A nanobody against a YceI-like protein

A proline, its ring exposed in a loop beside a stretch of beta strands, is the landmark of this site. The target is a lipid/polyisoprenoid-binding YceI-like domain-containing protein, and the binder is a nanobody, numbered sequentially along its chain. Every structure and binding outcome here is computed, and none is measured.

Target: MRGESPRKGIILMSTPSTPTQTAVTTWNLDPVHSIAEFKVKHMMISNVKGQFTGISGVLELDEKQIVNSRVEATIDASTVQTRDAGRDTHLKSADFFDVEKYPALTFRSTRIKQAEEGELRVTGDLTIRGVTREVVFRVEGPTPPSKDPWGGTRIGLSASTKINRKDFGLNWNSALEAGGILVGDEVGITLDVEFIKA

Starting nanobody: DVQLVESGGGLVQPGGSLRLSCAASESIFSAFAMAWYRQGPGEQRELVAVIFPSGYTEYADSVKGRFTISRDNAKNMVYLLMSNLRPEDTAVYYCNRAPGAPWGQGTQVTVSS

In silico complex, binder last:
């Protein structure tokens, strides 16, 4: 027996050995080098882009069978930035994200499968404004581990998907309202993230 | 599985104070936002306060200035210091993380006028 290692998990992991040892390692998202971006059409002629900088998360990476990995992530909704302070204030209000009531956007993976070489499909539960919907991210990576200047080990991932904002109750879009923005329903989401080995 | 255990509730007079505690079993606690919720009689569970890994906090308007959320990541603990309590603060208080874990039993706070 070797692969049964202490079942205290990666957080409680025993030292792995060959070959049947668990290969699950824990990686923490680095918020300084990670970003979640979104875009939506404005008046159907241009894109309005925004970002969230307050992202955190944990990756339990199965280094031998990546499809057995799992990821959870949280975004501080108050960190939304669209380069227009008035729009940012409106996005945080009860008309949109309602950050006082729903301060966090969350994702929890439920299924990972290999699509093409170097590409994964990560299915999971995305929660925005208290509404949970299943989404599928197309994910490139992880990169091979690299040492950083501070002695840590890092991997990178890029992920993308499209959602319909109305599926999450984000229904505000009246061209008839003063100061309102006529925007499309489809939201493109892109993440570029780094994880540091715990 | 993550387990959440709330404690520190009790009976208190209006204007009094209580400190609630939440113990979480998960050792990666520091990577998640943690929050307190409350549920009054016949009401829906509502967010009271949240603390993010960055240290950023947010409070419901009804408790702002009276309640303080804090965390001790080394001990996997979250706290809610409640001061100047009012009868409308009477509720069962629950902690949870984001993304959510199974709810604990909660701890009852009763403010008797």
């Amino acid at each position: 027996m070797r692969g049964e290692s202490p079942r205290k998990g990666i957080i409680l992991m025993s030292t792995p050995s060959t070959p049947t040892q668990t290969a699950v390692t824990t990686w923490n998202l680095d918020p300084v080098h990670s970003i979640a971006e979104f875009k939506v059409k404005h008046m159907m002629i241009s894109n309005v882009k925004g970002q969230f900088t307050g992202i955190s998360g944990v990756l339990e990476l199965d280094e031998k069978q990546i499809v057995n990995s799992r990821v959870e992530a949280t975004i501080d909704a108050s960190t939304v930035q669209t380069r227009d302070a008035g729009r940012d204030t409106h996005l945080k209000s009860a008309d949109f994200f309602d950050v006082e009531k729903y301060p966090a956007l969350t994702f929890r993976s439920t299924r990972i499968k290999q699509a093409e070489e170097g590409e994964l499909r990560v299915t999971g539960d995305l929660t925005i404004r208290g509404v949970t919907r299943e989404v599928v991210f197309r994910v490139e990576g992880p990169t091979p581990p690299s040492k950083d200047p501070w002695g840590g080990t890092r991997i990178g991932l890029s992920a993308s998907t499209k959602i319909n904002r109305k599926d999450f109750g984000l229904n505000w879009n009246s061209a008839l309202e003063a100061g309102g923005i006529l925007v499309g329903d489809e939201v493109g989401i892109t993440l570029d993230v780094e994880f540091i080995k715990a | 599985d993550v387990q959440l255990v709330e404690s520190g509730g009790g009976l208190v007079q209006p204007g009094g104070s209580l400190r609630l505690s939440c113990a979480a079993s998960e050792s990666i606690f520091s990577a998640f936002a943690m929050a307190w919720y409350r549920q009054g009689p016949g009401e829906q569970r509502e967010l009271v306060a949240v603390i993010f890994p960055s240290g950023y906090t947010e409070y419901a308007d009804s408790v702002k200035g009276r309640f303080t959320i804090s965390r001790d990541n080394a001990k996997n603990m979250v706290y809610l210091l409640m001061s100047n309590l009012r009868p409308e603060d009477t509720a069962v208080y629950y902690c949870n993380r984001a993304p959510g874990a199974p709810w604990g039993q909660g701890t009852q706070v009763t403010v008797s006028s």

The nanobody's CDR1 loop lies over target S56, V58 and E72. CDR2 and the nearby framework cover the landmark, target P103, along with D76, S78 and E100, while CDR3 meets target E72, T74, T106 and R108. Changes are always in the binder, and each candidate is compared with the current lead, initially the starting design.

1. P99R with G100D, both in CDR3, makes predicted binding weaker. In the lead, binder P99 rests against target E72 and T106, and binder G100 makes a backbone hydrogen bond to target R108. The new charges look complementary to those partners, yet the candidate has no reliable pose. Proline and glycine both shape a backbone, so the loop's geometry may suffer.

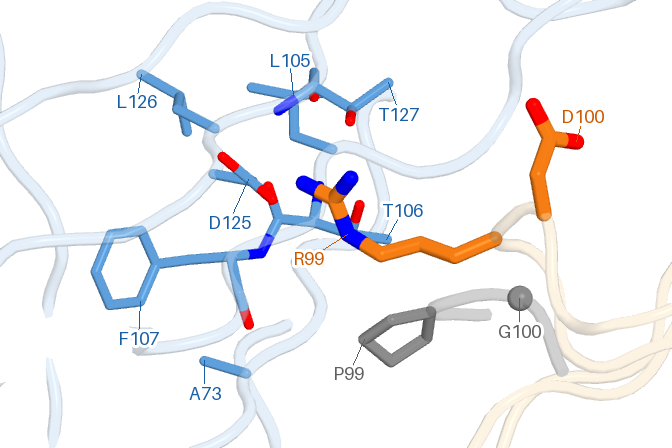
P99R and G100D overlaid on the lead's pose near target T106 and F107, with old side chains gray, new ones orange and target residues blue. Only one of the repeated predictions is pictured each time, with dashes for its possible hydrogen bonds; some don't hold up in repeat predictions, and the text doesn't count them.

2. R97L in CDR3 brings a large predicted loss. Binder R97 forms a salt bridge with target E72, though it also sits near the positive target R108. Leucine removes both attraction and repulsion, and no convincing complex emerges, which suggests that the salt bridge matters more.

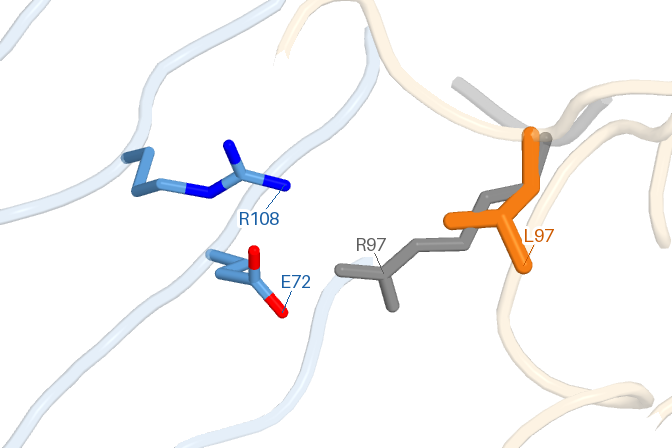
R97L overlaid on the lead's pose, with target E72 and R108.

3. With F32G in CDR1, the modelled interface deteriorates sharply. The binder's phenyl ring lies across target V58 and E72, and glycine leaves nothing to fill that space. The lost packing probably explains why the nanobody can no longer be placed with confidence.

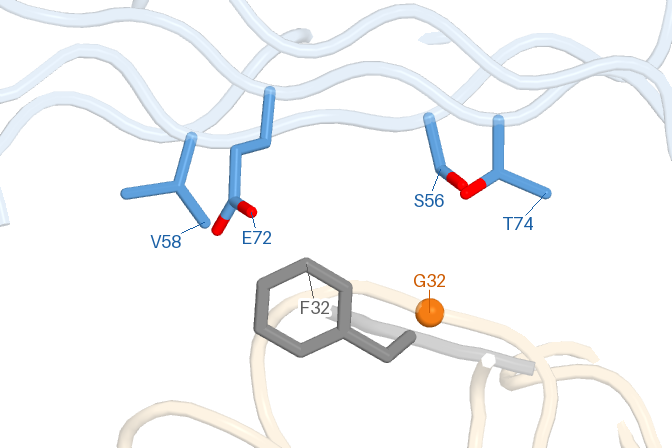
F32G overlaid on the lead's pose, with target S56, V58, E72 and T74.

4. I28Q in CDR1 and F52W in CDR2 together make predicted binding much weaker. Binder I28 touches target V58, and binder F52 nestles against target D76, P103 and A104. Tryptophan may be too bulky there, but an uncertain pose and two simultaneous changes leave the cause open.

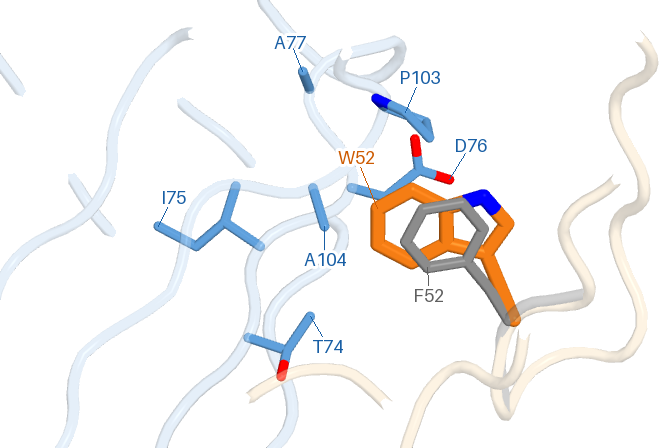
F52W overlaid on the lead's pose, with target D76, P103 and A104.

5. I28S gives a large predicted gain and becomes the current lead. Serine touches target V58 just as isoleucine does, so the contacts do not explain the difference. A small polar side chain may simply suit this edge of the site.

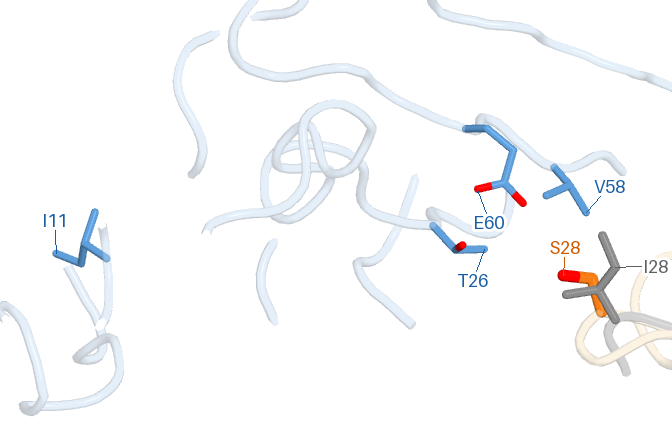
I28S with target T26, V58 and E60.

6. E58N in CDR2 and A98Q in CDR3 leave predicted binding about level, so the lead stays. Binder E58 presses against the like-charged target E100, whereas asparagine hydrogen-bonds to the backbone of target V99 and E100 and touches P103. Binder Q98 keeps the backbone hydrogen bond to target T74 and reaches A104. These attractive-looking contacts bring no net benefit.

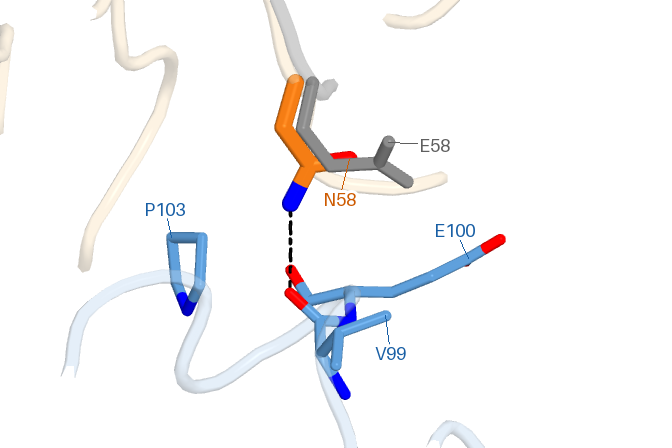
E58N with target V99, E100 and P103.

7. For P53R with Y56N, both in CDR2, the predicted loss is large. Binder P53 only grazes target S56, while binder Y56 lies against target D76 and S78. No dependable pose results. Losing the proline's rigidity or the tyrosine's reach could be responsible.

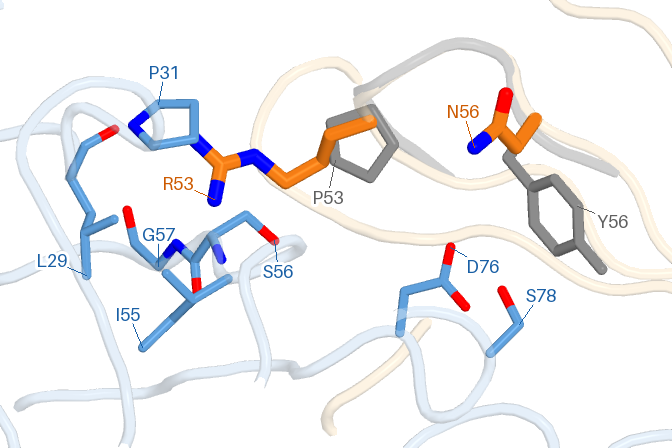
Y56N and P53R overlaid on the lead's pose, with target S56, D76 and S78.

8. F52A with A98G makes the modelled interface deteriorate badly. Alanine removes the ring that meets target D76, P103 and A104, and glycine may loosen the binder backbone that bonds to target T74. The pose is uncertain, and the two effects cannot be separated.

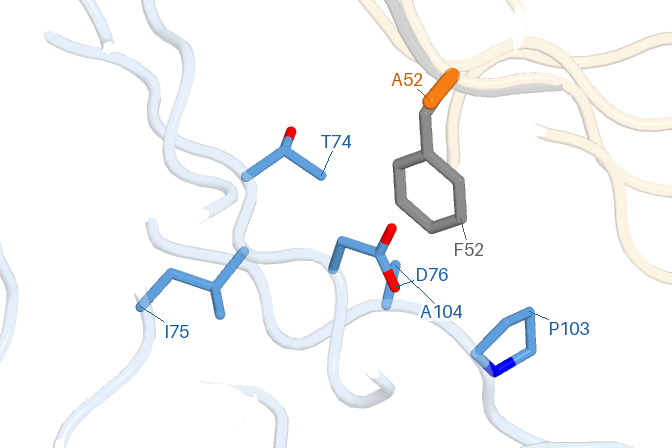
F52A overlaid on the lead's pose, with target T74, D76, P103 and A104.

9. Y56R makes predicted binding stronger and is carried forward. Where tyrosine only leans on target D76 and S78, arginine keeps the packing with D76, forms a salt bridge to it and hydrogen-bonds to S78. A long, positive hydrogen-bond donor is a natural partner for neighbouring carboxylate and hydroxyl groups.

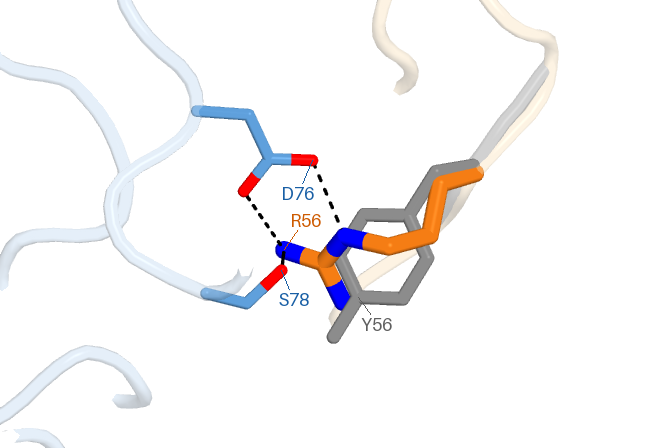
Y56R with target D76 and S78.

10. F52Y produces a large predicted loss. Only a hydroxyl is added to the ring that sits against target D76, P103 and A104, yet the pose becomes unreliable. The fit is probably too snug for an extra atom, particularly a polar one.

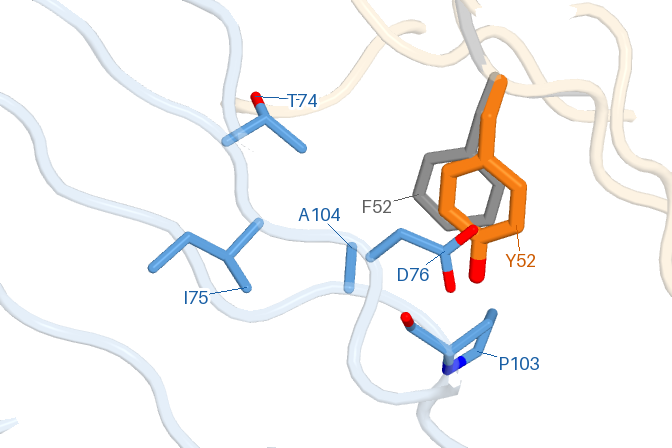
F52Y overlaid on the lead's pose, with target D76, P103 and A104.

11. E58N and A98Q return, now alongside binder R56, and the modelled interface improves. Both join the current lead. Binder N58 replaces the repulsion from target E100 with a hydrogen bond to its backbone and touches target P103, while binder Q98 keeps the backbone bond to target T74. In CDR1, binder S28 gains a hydrogen bond to target N28, which binder A31 now also touches. Neither change can claim the gain alone, and the contrast with candidate 6 suggests that context matters.

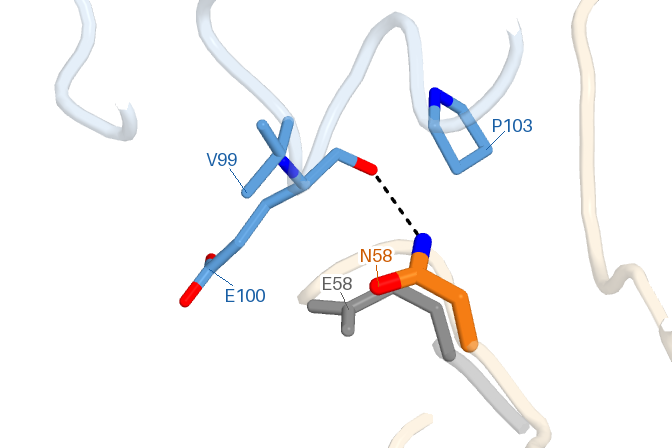
E58N with target V99, E100 and P103.

12. After P99D, predicted binding is much weaker. Aspartate still touches target T106 but loses contact with target E72, and binder Q98 loses its backbone bond to target T74. An acid beside E72 and a less constrained loop are both plausible causes.

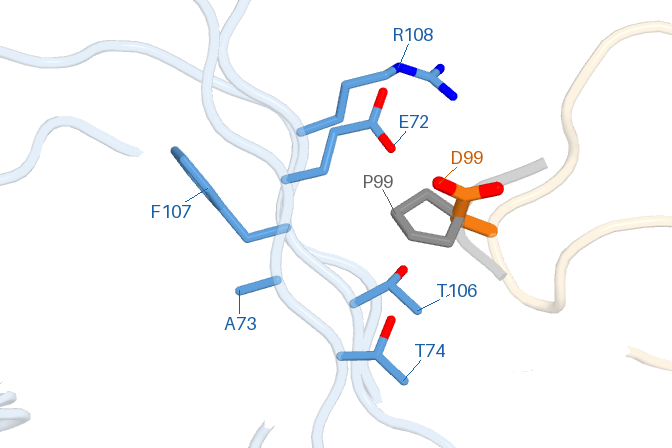
P99D with target E72, T74, T106 and R108.

13. S28I, restoring the original residue, is a predicted loss. Isoleucine touches target T26 and V58 but cannot make serine's side-chain hydrogen bond to target N28, and binder A31 loses contact with that asparagine too. As in candidate 5, the small polar residue fares better.

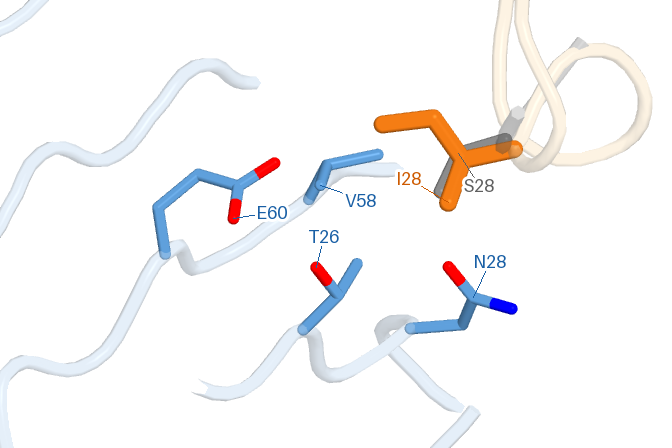
S28I with target T26, N28, V58 and E60.

14. With S28N and F52L, the modelled interface deteriorates severely. Asparagine enlarges the binder residue facing target N28 and V58, and leucine puts a branched chain where a flat ring meets target P103. No trustworthy pose is found. Earlier results make binder position 52 a suspect, without isolating it.

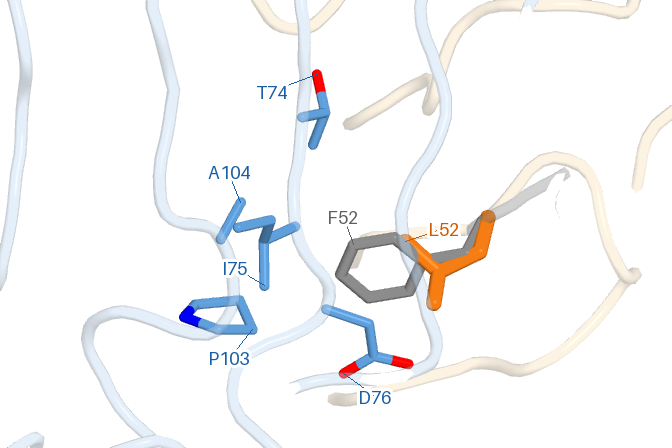
F52L overlaid on the lead's pose, with target D76, P103 and A104.

15. N58T leaves predicted binding essentially unchanged, and the lead keeps asparagine. Threonine retains the contact with target P103 but drops the hydrogen bond to the backbone of target E100. That bond therefore seems dispensable.

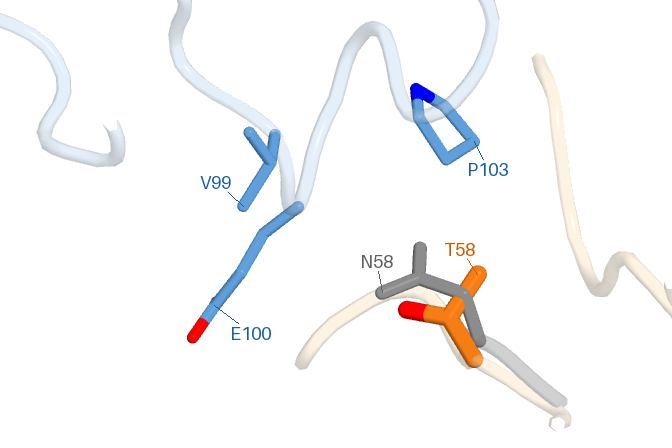
N58T with target V99, E100 and P103.

16. S28D with F52Y gives a large predicted loss. Aspartate brings a charge to where binder S28 meets target N28 and V58, and tyrosine again alters the ring beside target P103. The pose is unresolved. Since F52Y alone is costly in candidate 10, little can be learned about the aspartate.

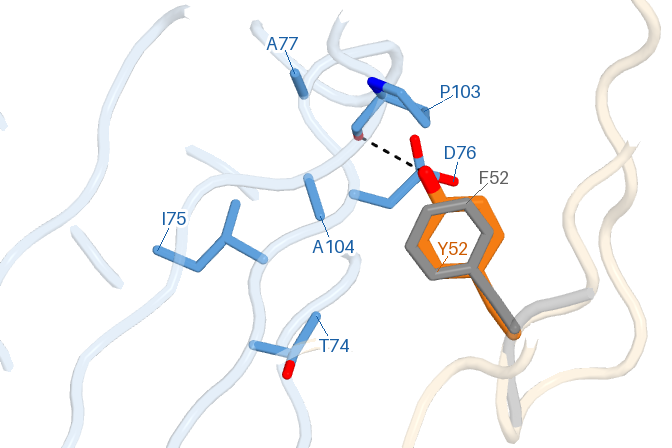
F52Y with target T74, D76, P103 and A104.

17. P53V with R97K leaves the modelled interface about as good as before, and neither is adopted. Valine touches target S56 as proline does, and lysine preserves the salt bridge to target E72. Binder P99 gains contacts with target R108, while binder F32 loses touch with target E72. Set beside R97L, this suggests that positive charge is what binder position 97 needs.

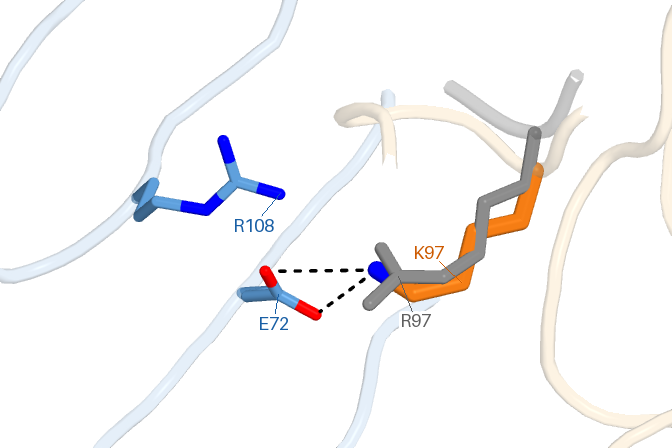
R97K with target E72 and R108.

The best design is candidate 11, carrying I28S, Y56R, E58N and A98Q. It has a confidently modelled interface and much stronger predicted binding than the start.

Final nanobody: DVQLVESGGGLVQPGGSLRLSCAASESSFSAFAMAWYRQGPGEQRELVAVIFPSGRTNYADSVKGRFTISRDNAKNMVYLLMSNLRPEDTAVYYCNRQPGAPWGQGTQVTVSS

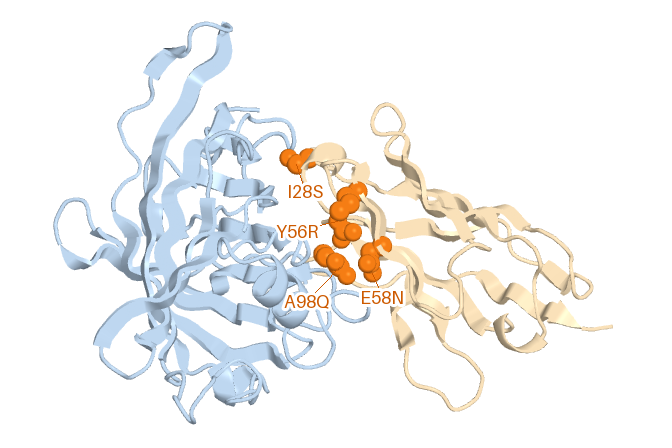
The final complex, with the target pale blue, the binder pale orange and side chains that differ from the start as orange spheres.

The predictions favor a binder that answers two target acids with positive side chains: arginine at binder position 56 for D76, and arginine or probably lysine at 97 for E72. They favor phenylalanine at binder 32, over target V58 and E72, and at binder 52, against target D76, P103 and A104. Every candidate that alters either ring fares much worse, even with only a hydroxyl added at 52.

Around that core, the models prefer serine at binder 28, near target N28, and proline at binder 99, against target E72 and T106. Neutral asparagine or threonine suits binder 58, beside target E100 and P103, although the gain from removing its acid appears only together with A98Q and binder R56. The changes to avoid are losing either ring, removing the charge at binder 97, putting isoleucine back at 28 and placing an acid at 99.